# Nanobody design against a ThiS family protein

The target is a ThiS family protein from Planctomycetaceae, possibly a single domain of it. The modelled site is a patch of strands and the loops beside them.

Target sequence: MKIKVEYTAQVKKAAGTGAEEYDVSPGSTLQDLVKQVAESHSTALKPLLFPDSEALHPSILLFVSNEQVLWEEPLTLEPHQVVTILSPISGG

Starting nanobody (VHH): QVQLQESGGGSVQAGGSLKLSCAASGRTSDIFAMGWFRQAPGQDREFVATINKSGRPYYADSVKGRFTISRDNAKNTGYLQMNSLKPEDTAVYYCAAIVLVDDSLSNLEPYWGQGTQVTVSS

All structures here are predicted, and every binding outcome is computed from them rather than measured. Numbering runs sequentially along each chain, with no antibody scheme.

The target's strands offer Leu61, Phe63 and Leu86, and its loops include Pro58, Glu67, Gln68, Leu70 and Pro88. The nanobody meets this surface with its framework and all three CDR loops. Each mutant is made from the current lead, initially the starting nanobody, and compared with it.

1. Asn52 to Thr and Leu108 to Phe replace a CDR2 residue that grazes target Glu67 and a CDR3 residue resting on target Phe63. If both go ahead, the current lead is predicted to be matched as a binder, so it stays. Thr52 makes no lasting contact, while Phe108 lies against target Thr8, Thr84 and Leu86, apparently an even trade.

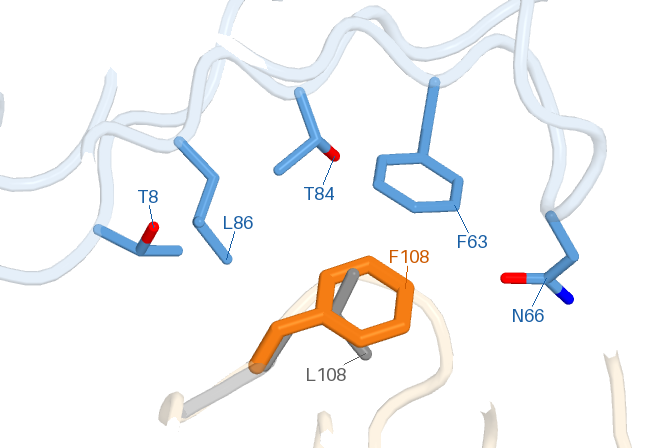
Leu108 to Phe near target Thr8, Phe63, Thr84 and Leu86, with the old side chain gray, the new one orange and target residues blue. In every panel, a dashed line is a polar contact in that particular model; the description keeps to bonds found in a majority of the models.

2. Tyr58 to Gln comes with Pro110 to Tyr. Tyr58, in CDR2, hydrogen-bonds to target Glu67 and lies against Gln68 and Leu70; Pro110, in CDR3, meets target Pro88. Modelled with the target, the mutant is seemingly a far weaker binder. It has no reliable placement, so its contacts are unknown. Losing the ring at 58 or adding bulk at 110 could be responsible.

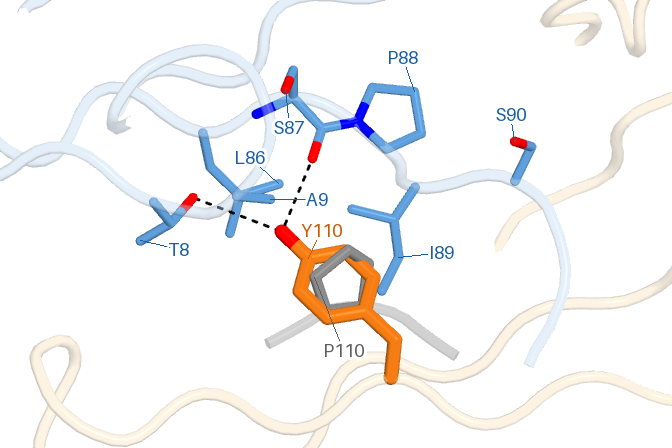
Pro110 to Tyr near target Leu86, Ser87 and Pro88.

3. Leu108 to Ile reshapes the side chain on target Phe63. With this substitution, predicted affinity matches the current lead's. Ile108 touches target Leu86 instead, which suggests that either hydrophobic neighbour serves.

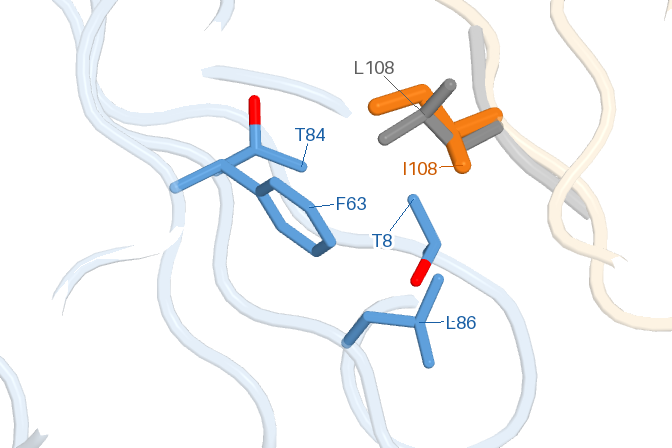
Leu108 to Ile near target Phe63 and Leu86.

4. Leu105 to Phe enlarges a CDR3 residue that just reaches target Asn66. Once it is in the sequence, affinity is expected to be about unchanged. Phe105 finds no steady partner. The contact of binder Phe47 with target Leu70 and the hydrogen bond from Tyr58 to target Glu67 both disappear, so neither seems essential.

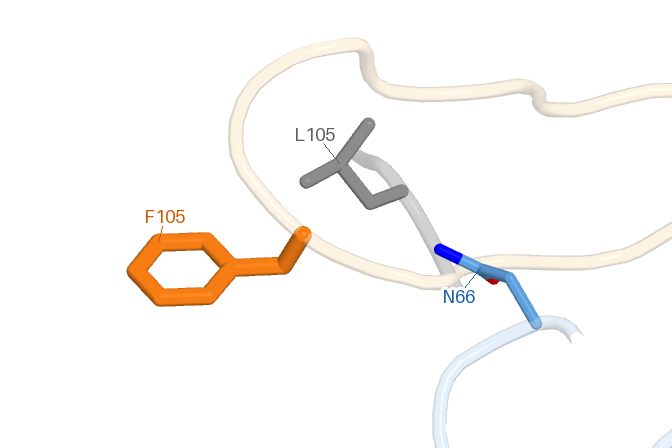
Leu105 to Phe beside target Asn66.

5. Tyr58 to Ser removes the ring beside target Glu67, Gln68 and Leu70, and Ile98 to Thr alters a CDR3 contact with target Leu86. In this mutant, predicted recognition of the target is far poorer. No trustworthy complex emerges. Both substitutions put smaller polar groups at packed positions, and either may cost hydrophobic burial.

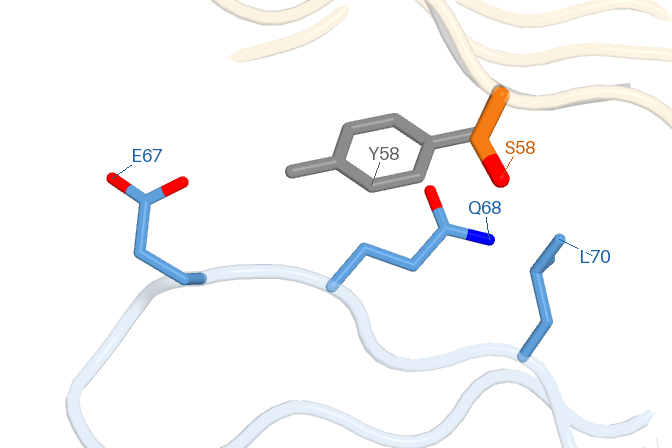
Tyr58 to Ser, overlaid on the earlier design's pose, with target Glu67, Gln68 and Leu70.

6. Tyr58 to Arg, Ile98 to Asp and Leu105 to Lys put charges where the binder meets the target's Glu67 loop, Leu86 and, marginally, Asn66. Provided all three are present, the binder's hold is predicted to loosen greatly. The binding geometry is unresolved. Burying aspartate against a leucine would probably be costly, though its share cannot be separated.

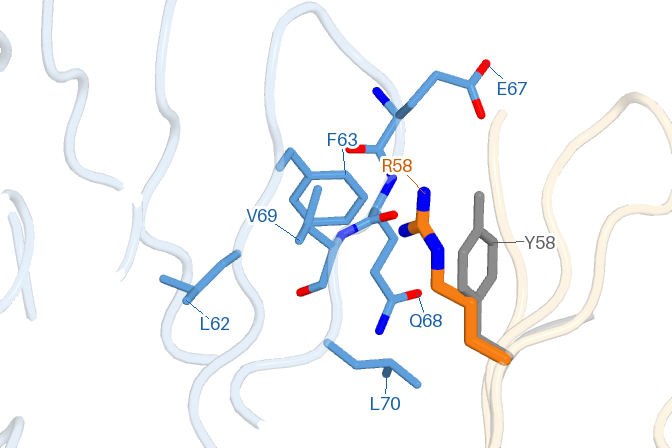
Tyr58 to Arg, overlaid on the earlier design's pose, near target Glu67, Gln68 and Leu70.

7. Ser106 to Gly, Leu108 to Gln and Pro110 to Tyr alter CDR3 where it hydrogen-bonds to target Glu6 and touches Phe63 and Pro88. If these go ahead, the current lead is expected to remain the better binder. The mutant cannot be placed with confidence. Tyr110 recurs from mutant 2 and may fit poorly against target Pro88, but it is not isolated in either.

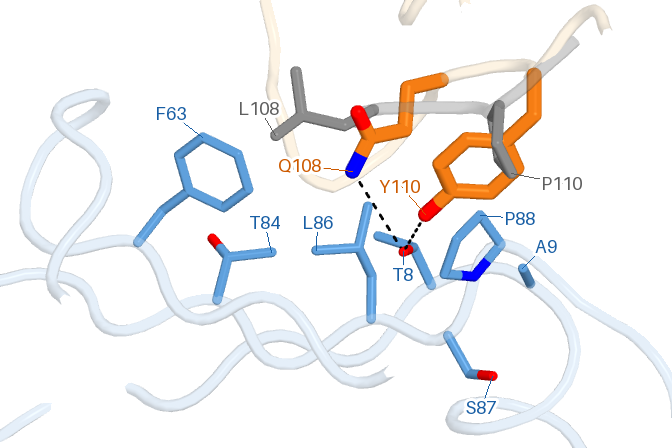
Pro110 to Tyr and Leu108 to Gln near target Phe63, Leu86 and Pro88.

8. Thr50 to Tyr replaces a CDR2 hydrogen-bond partner of target Gln68, and Leu108 to Tyr changes the contact with target Phe63. The modelled mutant appears to be a weaker binder, with no dependable pose. Since position 108 accepts a ring in mutant 1, crowding at 50 is the likelier cause.

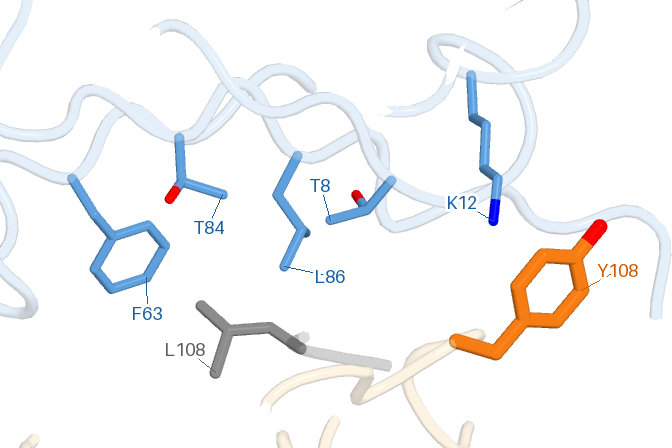
Leu108 to Tyr, overlaid on the earlier design's pose, near target Thr8, Phe63 and Leu86.

9. Asn52 to Arg, Tyr58 to Leu and Pro110 to Leu change two residues at the target's Glu67 loop and one on its Pro88. With this trio, computed affinity is level with the current lead's. Arg52 forms a salt bridge with target Glu67, Leu58 still covers target Gln68 and Leu70, and Leu110 stays on target Pro88. Hydrophobic packing at 58 may suffice, or the salt bridge may offset the lost hydrogen bond.

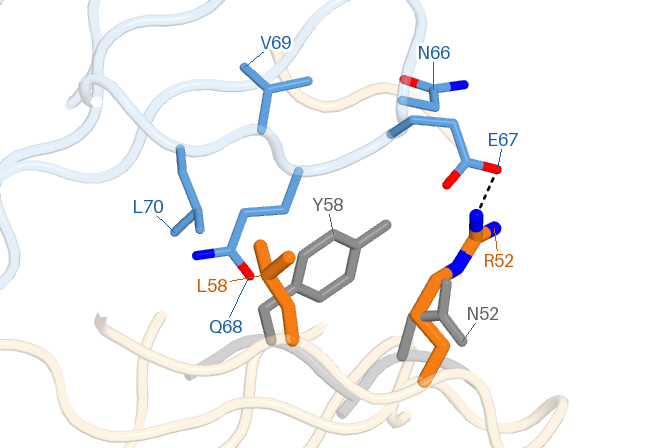
Tyr58 to Leu and Asn52 to Arg near target Glu67, Gln68 and Leu70.

10. Tyr59 to Asn shrinks a CDR2 residue that only brushes target Leu70. Once it is made, predicted affinity is essentially unchanged, and the starting nanobody is still the current lead. Asn59 is equally peripheral, so this side chain probably matters little.

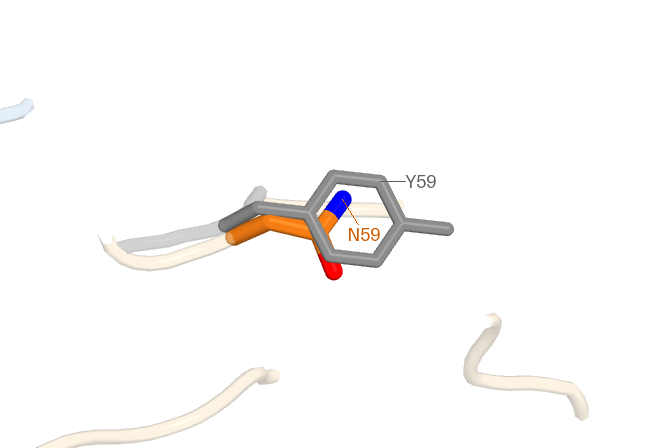
Tyr59 to Asn, with no target residue close enough to draw.

11. Ala33 to Leu enlarges a CDR1 residue with no steady target contact, and Tyr59 to Leu alters the faint contact with target Leu70. In this mutant, predicted recognition is better, and it becomes the current lead. Leu33 reaches target Phe63, while Leu59 stays marginal. New hydrophobic contact with that ring is the likely explanation, although Leu33 is not tested alone.

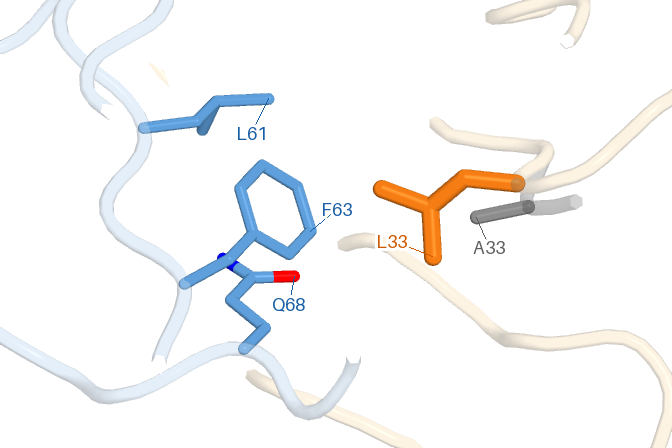
Ala33 to Leu near target Leu61, Phe63 and Gln68.

12. Leu33 to Tyr, Tyr58 to Ser and Ile98 to Gln change the contacts with target Phe63, the Glu67–Gln68 pair and Leu86, respectively. With all three present, the modelled hold loosens sharply. No clear pose is found. The result resembles mutant 5, which also makes both 58 and 98 polar, so it says little about Tyr33.

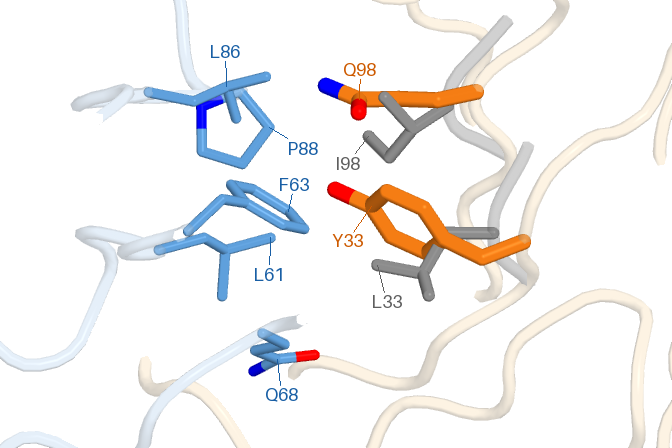
Leu33 to Tyr and Ile98 to Gln, overlaid on the earlier design's pose, near target Leu61, Phe63 and Leu86.

13. Pro110 to Val changes only the residue lying on target Pro88. If it goes ahead, the current lead is predicted to be outperformed, so Val110 is carried forward. Valine keeps that contact, while binder Leu105 gains one with target Phe63 and binder Ser106 eases off target Glu6. Removing proline's backbone constraint may let CDR3 settle better on the hydrophobic patch.

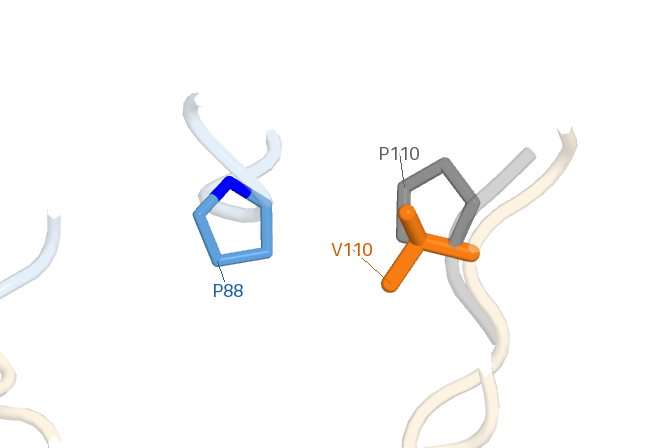
Pro110 to Val beside target Pro88.

14. Phe32 to Met replaces a CDR1 ring on target Phe63, and Tyr58 to Asn replaces the ring at target Glu67 and Gln68. In the modelled complex, this mutant seems a much weaker binder. Met32 still touches target Phe63, and Asn58 touches target Gln68 and Leu70 without the Glu67 hydrogen bond. These contacts hardly explain so large a drop, though it echoes the other mutants with a polar, nonaromatic residue at 58.

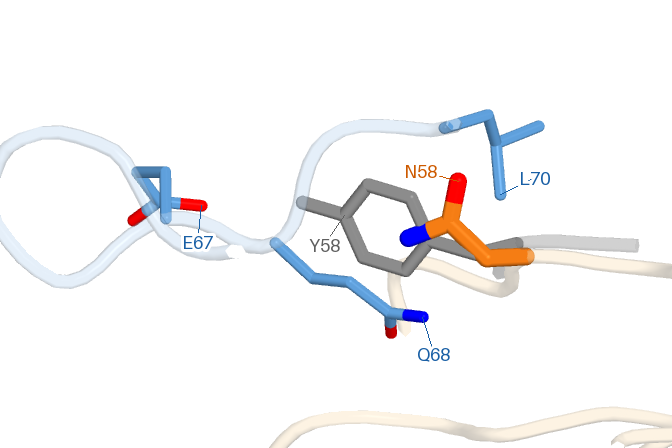
Tyr58 to Asn near target Glu67, Gln68 and Leu70.

15. Ser106 to Ala removes the hydroxyl from a residue now only skimming target Glu6 and Thr8. Predicted affinity matches that of the current lead, which is retained. Ala106 just reaches target Glu6, and the hydroxyl appears dispensable.

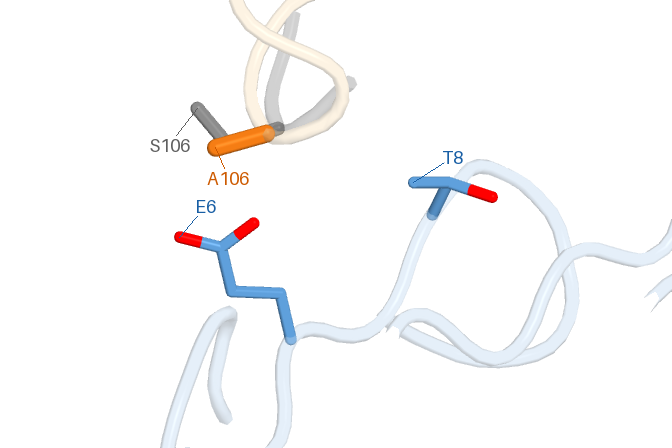
Ser106 to Ala near target Glu6 and Thr8.

16. Tyr58 to Trp, Ser106 to Ala and Leu108 to Ser come together. Tyr58 engages target Glu67 and Gln68, Ser106 skims target Glu6 and Thr8, and Leu108 now rests on target Thr8 and Leu86. Once all three are in the sequence, predicted affinity is higher, and they are kept. Trp58 spreads over target Glu67, Gln68 and Leu70 and hydrogen-bonds to the Gln68 backbone. Ala106 sits against target Glu6, binder Phe32 gains contact with target Asn66, and Ser108 hardly reaches the target. The broader ring plausibly helps, but no mutant isolates it.

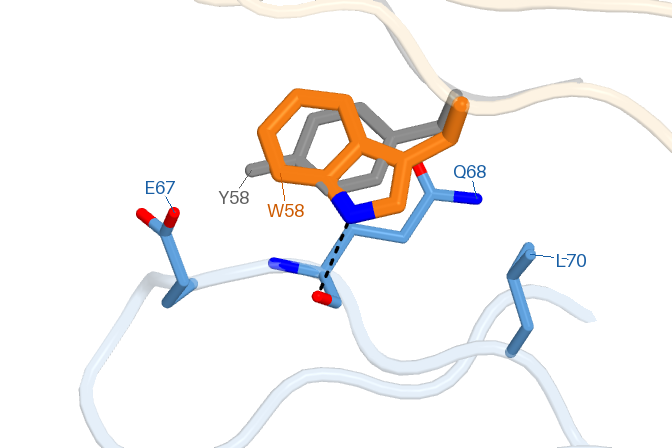
Tyr58 to Trp near target Glu67, Gln68 and Leu70.

Mutant 16 is the best design overall and is predicted to bind far better than the start. It carries Ala33 to Leu, Tyr58 to Trp, Tyr59 to Leu, Ser106 to Ala, Leu108 to Ser and Pro110 to Val.

Final sequence: QVQLQESGGGSVQAGGSLKLSCAASGRTSDIFLMGWFRQAPGQDREFVATINKSGRPWLADSVKGRFTISRDNAKNTGYLQMNSLKPEDTAVYYCAAIVLVDDSLANSEVYWGQGTQVTVSS

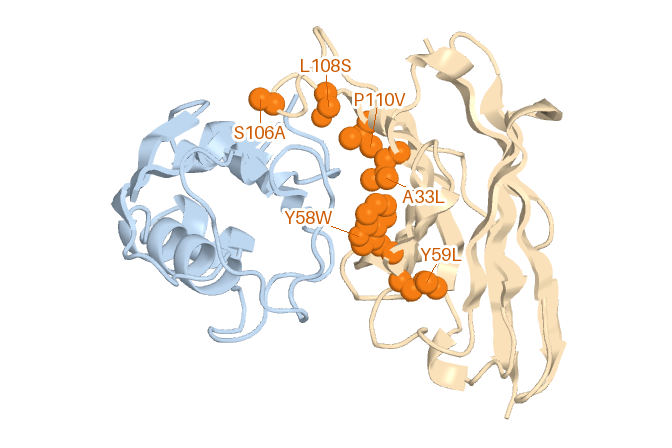
The final complex, with the target pale blue, the binder pale orange and side chains that differ from the start as orange spheres.

Against this target, the predictions favor aliphatic side chains over its hydrophobic patch: binder Leu33 and Leu105 on target Phe63, Ile98 on target Leu86, and a compact Val110 on target Pro88. At the target's Glu67 loop they favor a large hydrophobic or aromatic residue at binder position 58, with Thr50 hydrogen-bonding to target Gln68 and Arg56 pairing with target Glu67. The framework, never varied here, completes the interface: Phe37, Phe47 and Trp112 cover target Leu61, Leu70 and Pro88, while Asp44 and Lys64 engage target His57 and Glu73.

Binder positions 52, 59, 106 and 108 appear tolerant. The predictions argue against small polar or charged residues at 58, polar residues at 98, and tyrosine at 50 or 110, although each of these warnings rests on mutants with several substitutions.